Interviewer: The target is the archaeal KEOPS complex Pcc1-like subunit: MRPAHSASLEFDYSEERRARVVERSVAVEEGEIDDARSGARVDREGRTVVVTVEADDLVALRAGVNSWIRLVETAERVADVGEPLSGSA

The starting minibinder is: SEEFYRRYPDAKRVRLEIYSSDNAPYRARIRIEVIDGRLSVVEVHVDFGGELSEEERERIREELREFAEEVLREFRRMGFKPDIEIIIIEN

Co-folded model of the target and the binder:
């Protein structure tokens, strides 16, 4: 049965390298927040990370979207820490 | 040195769109865009198909507004500014 709702979250970064790091970070989490009422997929198109969320109802979609916004924020912070502490700047 | 405590997403632009399938009693789209850390667009489009009463339509409007407001709260928690009005557009 097809999900009743879907959402597309697009995060457009200034550099492709940054988008790639973010994509990889959130992809690790992709399977951990799926459940019977919602699912998500993470893709990247150049400098843009795209998270697609699908859900059976609007309440579940809302919860999924908000969770993924938080995960992307976390992935951005992890990408900052995971970059070498080179001492530049 | 590295900055560990950025208060907003690193992304230059963030865009959310949602869609309802043809199986829902209405079709809805929510579009929220953040550009350079600022909220620039919050639009809610709804097309009430079929035989919905005015009471049912109002309930759906409130659900969609609450959805948009909850996402805006998440963006504000992340440091985005400023507040803008949610615009509901119906067909």
């Amino acid at each position: 049965m097809r999900p009743a709702h879907s959402a597309s979250l697009e995060f457009d970064y200034s550099e492709e390298r940054r988008a790639r790091v973010v994509e990889r970070s959130v992809a690790v989490e992709e399977g951990e927040i799926d459940d019977a009422r919602s699912g998500a997929r993470v893709d990247r198109e150049g400098r843009t990370v795209v998270v697609t969320v699908e859900a059976d109802d609007l309440v579940a979609l809302r919860a999924g979207v908000n969770s993924w916004i938080r995960l992307v924020e976390t992935a951005e912070r992890v990408a900052d820490v995971g970059e070498p502490l080179s001492g530049s700047a | 040195s590295e900055e560990f405590y950025r208060r907003y997403p690193d992304a230059k632009r963030v865009r959310l769109e949602i869609y309802s399938s043809d199986n829902a009693p209405y079709r809805a789209r929510i579009r929220i865009e953040v550009i350079d850390g600022r909220l620039s667009v919050v639009e809610v489009h709804v097309d009430f198909g079929g035989e919905l009463s005015e009471e049912e339509r109002e309930r759906i409007r409130e659900e969609l507004r609450e959805f948009a407001e909850e996402v805006l709260r998440e963006f504000r928690r992340m440091g985005f500014k400023p507040d803008i009005e949610i615009i509901i557009i119906e067909n």

Designer: All structures and outcomes here are computed predictions, not measurements.

Interviewer: The first replacement is R6Y, at a loop arginine with no lasting target contact. Is the variant predicted to bind less well?

Designer: No, far better binding is predicted, and this becomes the parent sequence. Tyr6 makes no lasting contact either, so the benefit seems indirect: binder Tyr26 and Glu63 now meet target Leu58, and binder Ser21 gains a hydrogen bond to target Ala4.

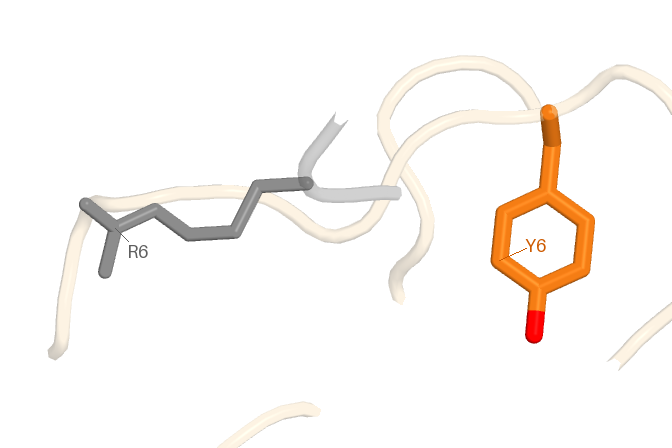
R6Y, with the old binder overlaid on the new pose; old side chains are gray, new ones orange, and target residues, when near enough to appear, blue. In every panel, a dashed line is a polar contact in that particular model; the text counts only contacts that most of the models share.

Interviewer: Rate E17Y, in the binder's first strand, where Glu17 forms a backbone hydrogen bond with target Ser8.

Designer: Harmful, most likely. Tyr17 only grazes target Ser6, Ala7 and Ser8, and the bond disappears, suggesting looser strand pairing in this particular sequence.

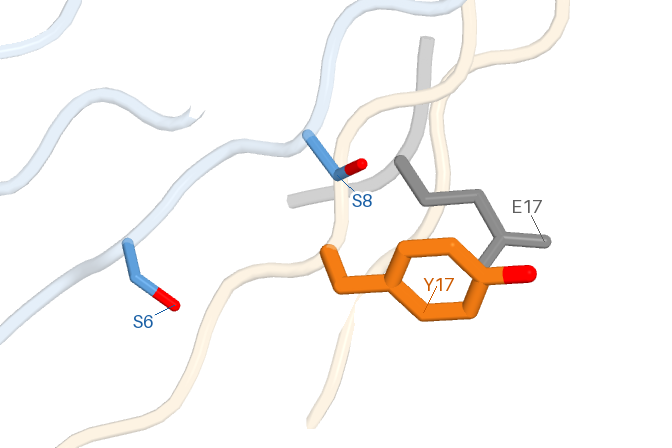
E17Y beside target Ser6 and Ser8.

Interviewer: Good or bad: R7K with I18V? Loop residue Arg7 has no persistent partner, while strand residue Ile18 rests against target Ala7 and Leu61.

Designer: Good, the predictions say, and both join the parent sequence. Lys7 brushes target Glu73 and Arg77, while Val18 keeps isoleucine's partners. A smaller hydrophobic group may fit better there, but neither replacement can be credited alone.

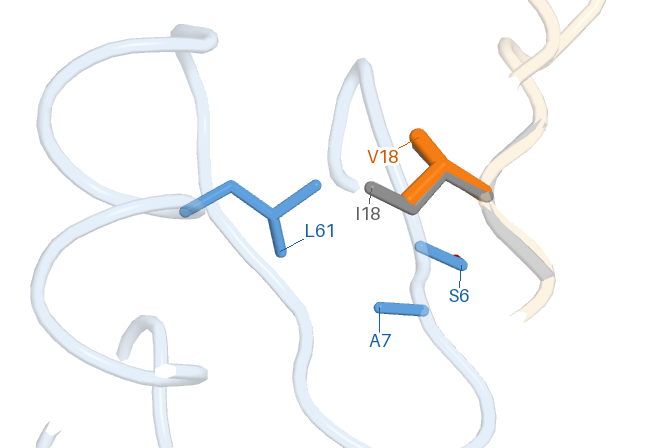
I18V with target Ser6, Ala7 and Leu61.

Interviewer: Binder Arg15 pairs backbones and forms a salt bridge with target Glu10; Glu17 pairs with target Ser8. Should R15Y plus E17Y improve things?

Designer: No, expect a steep decline. Both backbone bonds survive, but Tyr15 lies against Glu10 without the salt bridge. Losing that charge pair may be costly.

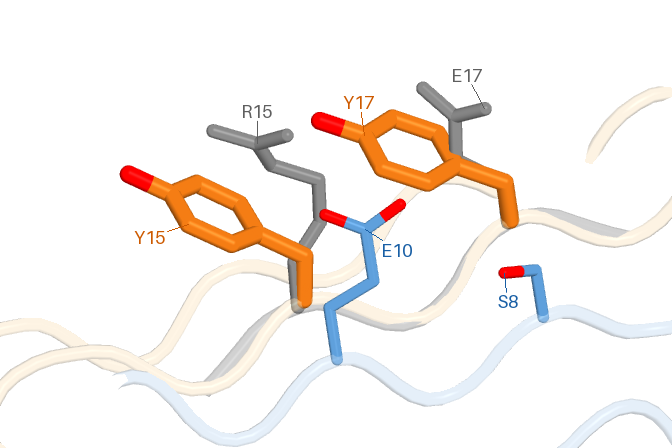
R15Y and E17Y opposite target Ser8 and Glu10.

Interviewer: Now R15Y comes with F67L, at a helix phenylalanine contacting target Leu61, Arg62 and Val65. Is weaker binding expected?

Designer: Yes, much weaker binding is predicted, with a shifted pose. Tyr15 pairs with target Ser8 instead of Glu10, and Leu67 reaches only Arg62. Lost charge and reduced hydrophobic coverage could both contribute.

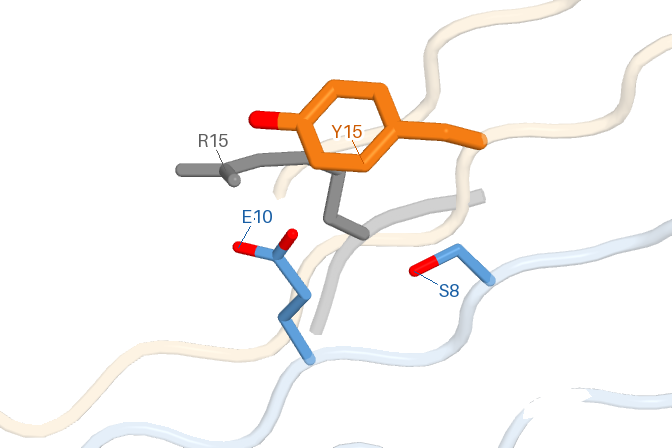
R15Y near target Ser8 and Glu10, with the old binder overlaid on the new pose.

Interviewer: Rate V14T with E63N. Strand residue Val14 touches target Phe11; helix residue Glu63 touches target Leu58 and Val59 and pairs its charge with Arg62.

Designer: Very harmful, most likely. Thr14 still meets Phe11, but Asn63 merely skims Leu58. The missing salt bridge, or a polar hydroxyl beside an aromatic ring, may be responsible.

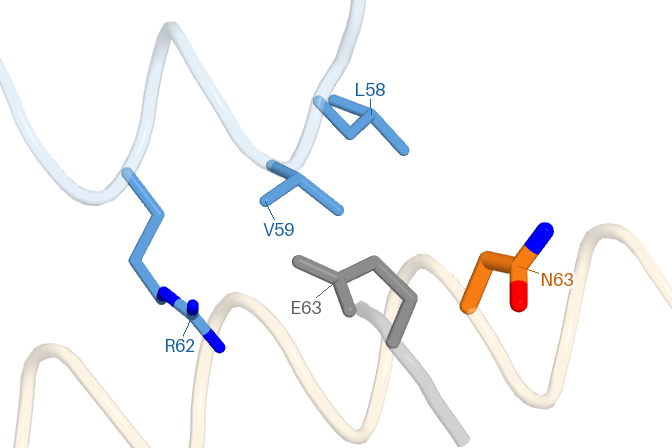
E63N with target Leu58, Val59 and Arg62.

Interviewer: Good or bad: A24Q, at a loop alanine resting on target Ala4?

Designer: Bad, as modelled. Gln24 reaches target Ala4 and His5, but binder Ser20 and Tyr26 lose contacts with His5. The longer side chain may displace its neighbours.

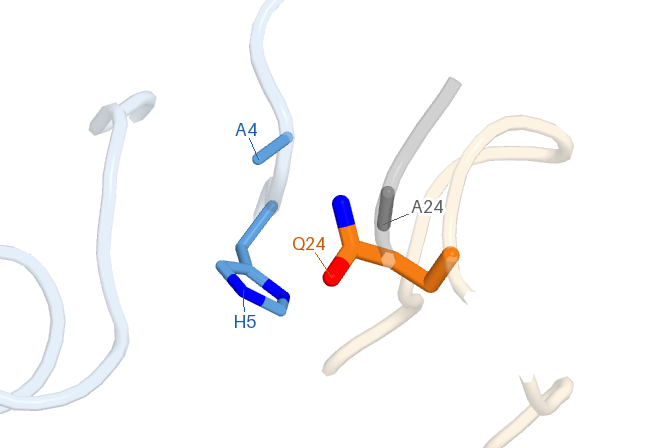
A24Q beside target Ala4 and His5.

Interviewer: Strand residue Tyr19 lies against target Ser6 and bonds to its backbone. With Y19P, plus A24P at that same loop alanine, should we expect improvement?

Designer: No, expect a large decline. The binder shifts, Pro19 only grazes target Ala4, and Pro24 has no stable contact. Proline lacks a backbone amide hydrogen, which probably disrupts the pairing.

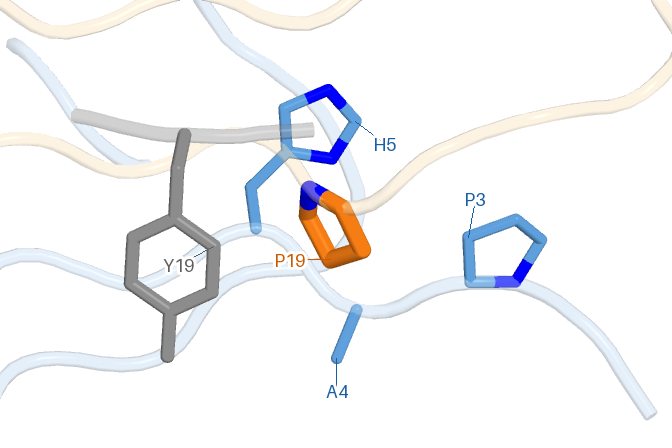
Y19P near target Pro3, Ala4 and His5, with the old binder overlaid on the new pose.

Interviewer: In the binder helix, Glu74 contacts target Asn66, Ile69 and Arg70, and Met78 contacts target Phe11, Ile69 and Glu73. Would a variant with E74M and M78L be expected to bind less well?

Designer: Yes, far weaker binding is predicted. Met74 keeps its neighbours but gives up a salt bridge with Arg70, and Leu78 retains only Glu73. Charge at one position and reach at the other may both matter.

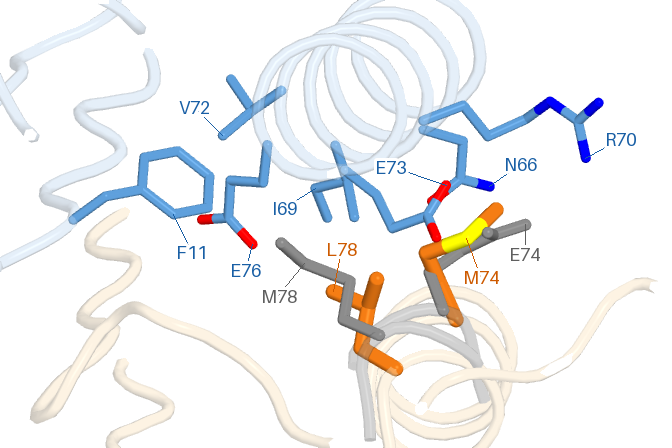
E74M and M78L with target Phe11, Asn66, Ile69, Arg70 and Glu73.

Interviewer: Rate R13W with S21A. Strand residue Arg13 makes a backbone bond and a salt bridge with target Asp12; loop residue Ser21 hydrogen-bonds to the target backbone at Pro3 and Ala4.

Designer: Strongly harmful, most likely. Trp13 keeps the backbone bond but not the bridge. Ala21 stays against Pro3 and Ala4, yet bonds to target His5 instead. Either loss of polar contacts could explain it.

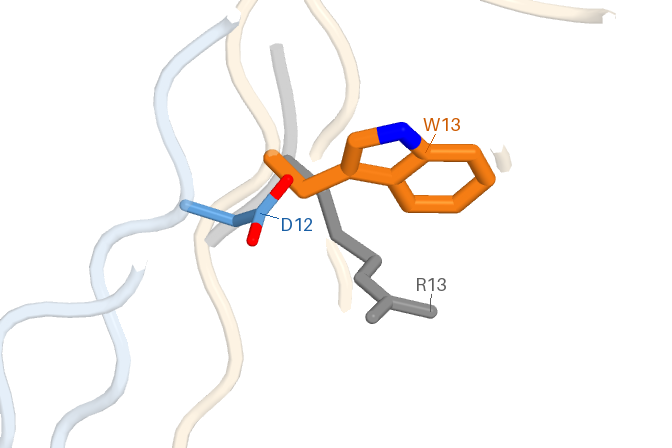
R13W beside target Asp12.

Interviewer: Good or bad: Y19P alone, at the tyrosine paired with target Ser6?

Designer: Very bad, by prediction. The pose moves again, and Pro19 loses Ser6, scarcely reaching target Ala4. This proline is enough to do the damage, probably by interrupting the strand's hydrogen bonds.

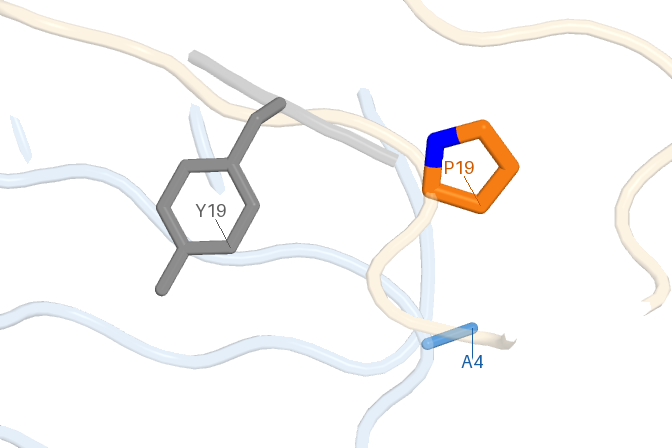
Y19P near target Ala4, with the old binder overlaid on the new pose.

Interviewer: Strand residue Leu16 nestles against target Leu9 and Val65. If we introduce L16N, should the binder improve?

Designer: No, expect a sharp decline. Asn16 keeps Leu9 but loses Val65. A polar amide probably suits this oily space between the target's strand and helix poorly.

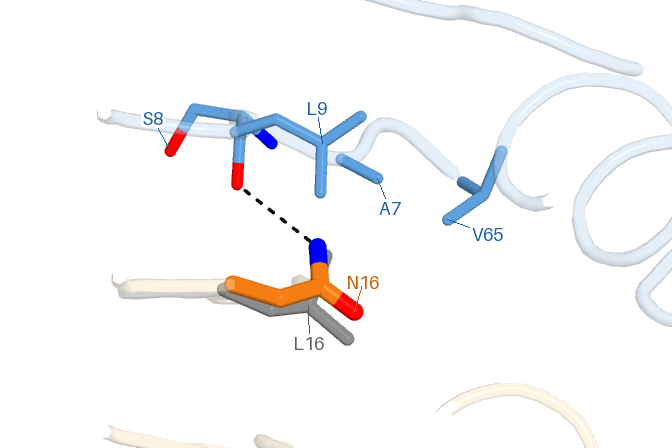
L16N with target Ala7, Ser8, Leu9 and Val65.

Interviewer: Loop residue Asn23 hydrogen-bonds to the backbone of target Arg2. Is weaker binding predicted with N23Q?

Designer: No, comparable binding is expected, and the parent sequence stays. Gln23 only brushes target Arg2, Pro3 and Ala4, so that peripheral bond seems dispensable.

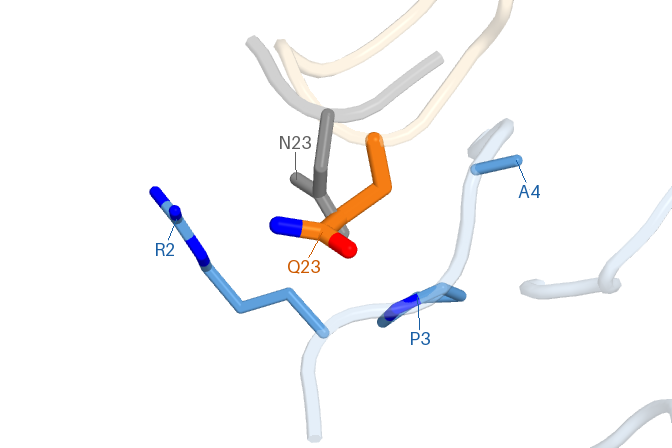
N23Q near target Arg2, Pro3 and Ala4.

Interviewer: Rate R13Y, at the arginine bridging to target Asp12.

Designer: Harmful, most likely. Binder Tyr13 still touches Asp12 and bonds to its backbone, but the salt bridge is gone. That suggests the positive charge itself is useful.

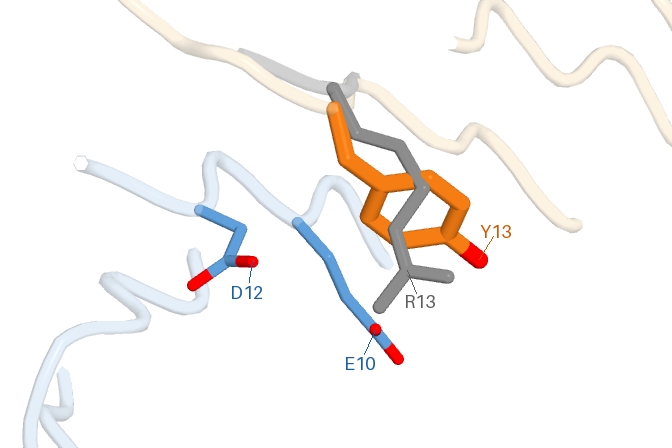
R13Y with target Glu10 and Asp12.

Interviewer: Good or bad: E17P, at the glutamate paired with target Ser8?

Designer: Very bad, as computed. Pro17 touches Ser8 without the backbone bond, and the binder shifts. As at position 19, proline appears to break the pairing.

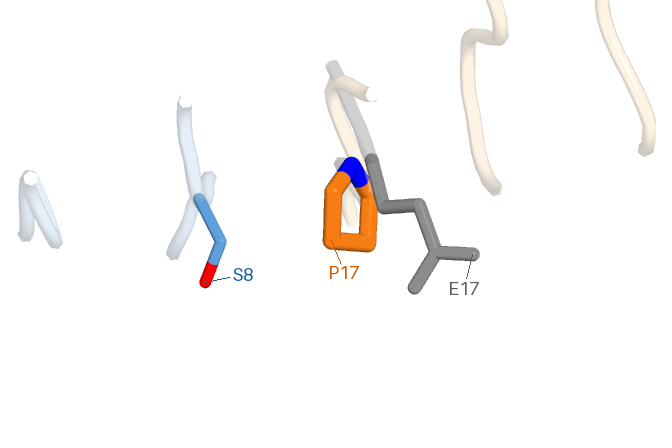
E17P beside target Ser8.

Interviewer: Y19G removes the ring that lies on target Ser6. Should we expect improvement?

Designer: No, expect no meaningful change, so the parent sequence keeps tyrosine. Gly19 preserves the backbone bond with Ser6. Set beside proline, this suggests the backbone matters here much more than the ring.

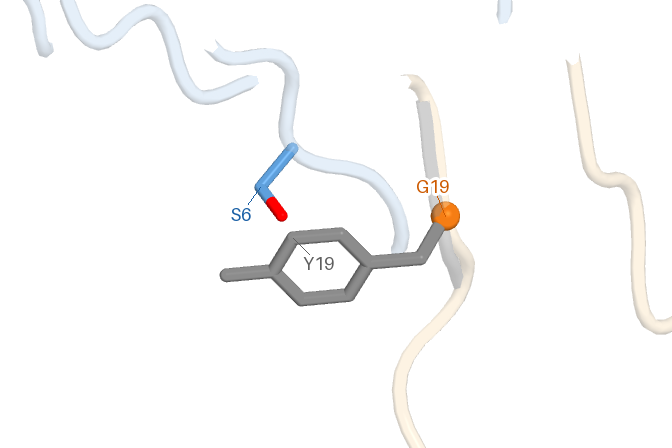
Y19G beside target Ser6.

Interviewer: Take E17Y on the current parent sequence, where Glu17 still pairs with target Ser8. Is this variant expected to bind less well?

Designer: No, similar binding is predicted, and it isn't adopted. Unlike in the second round, Tyr17 holds the backbone bond, which may explain the difference. This also points to R15Y as the likelier problem when the two are combined.

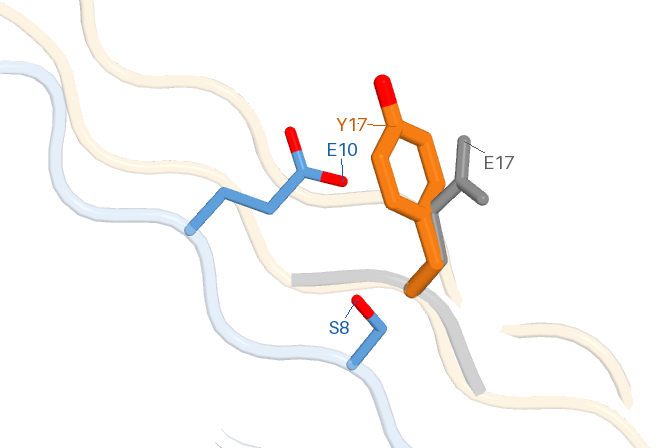
E17Y with target Ser8 and Glu10.

Interviewer: Which design comes out best overall?

Designer: The one carrying R6Y, R7K and I18V, predicted to bind far better than the start, with a confidently modelled interface: SEEFYYKYPDAKRVRLEVYSSDNAPYRARIRIEVIDGRLSVVEVHVDFGGELSEEERERIREELREFAEEVLREFRRMGFKPDIEIIIIEN

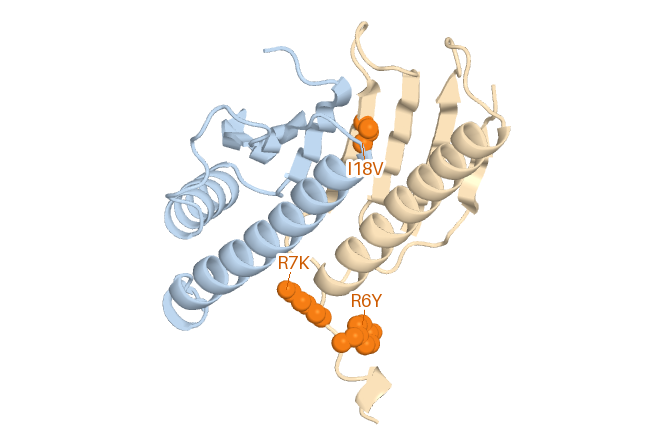
The final complex, with the target pale blue, the binder pale orange, and the R6Y, R7K and I18V side chains as orange spheres.

Interviewer: What does this target want from a binder?

Designer: The predictions favor an unbroken run of backbone hydrogen bonds, from binder Lys12 to Ser21, along the target strand between Asp12 and Ala4. On one face of the binder strand, positive Arg13 and Arg15 complement target Asp12 and Glu10. On the other, hydrophobic Val14, Leu16 and Val18 cover target Phe11, Leu9, Val65, Ala7 and Leu61.

They also favor a binder helix that lays large nonpolar groups, Phe67, Phe75 and Met78, over target Leu61, Val65 and Ile69, while its acidic Glu63, Glu70 and Glu74 meet target Arg62 and Arg70. That advice rests on contacts and paired replacements, so individual contributions are uncertain. Binder Tyr6 is favored too, though no direct contact explains why.

Binder positions 19 and 23 tolerate some change, as does 17 in one background. The predictions argue against proline in the paired strand, a polar residue at 16, extra length at 24, and trading salt bridges for uncharged side chains.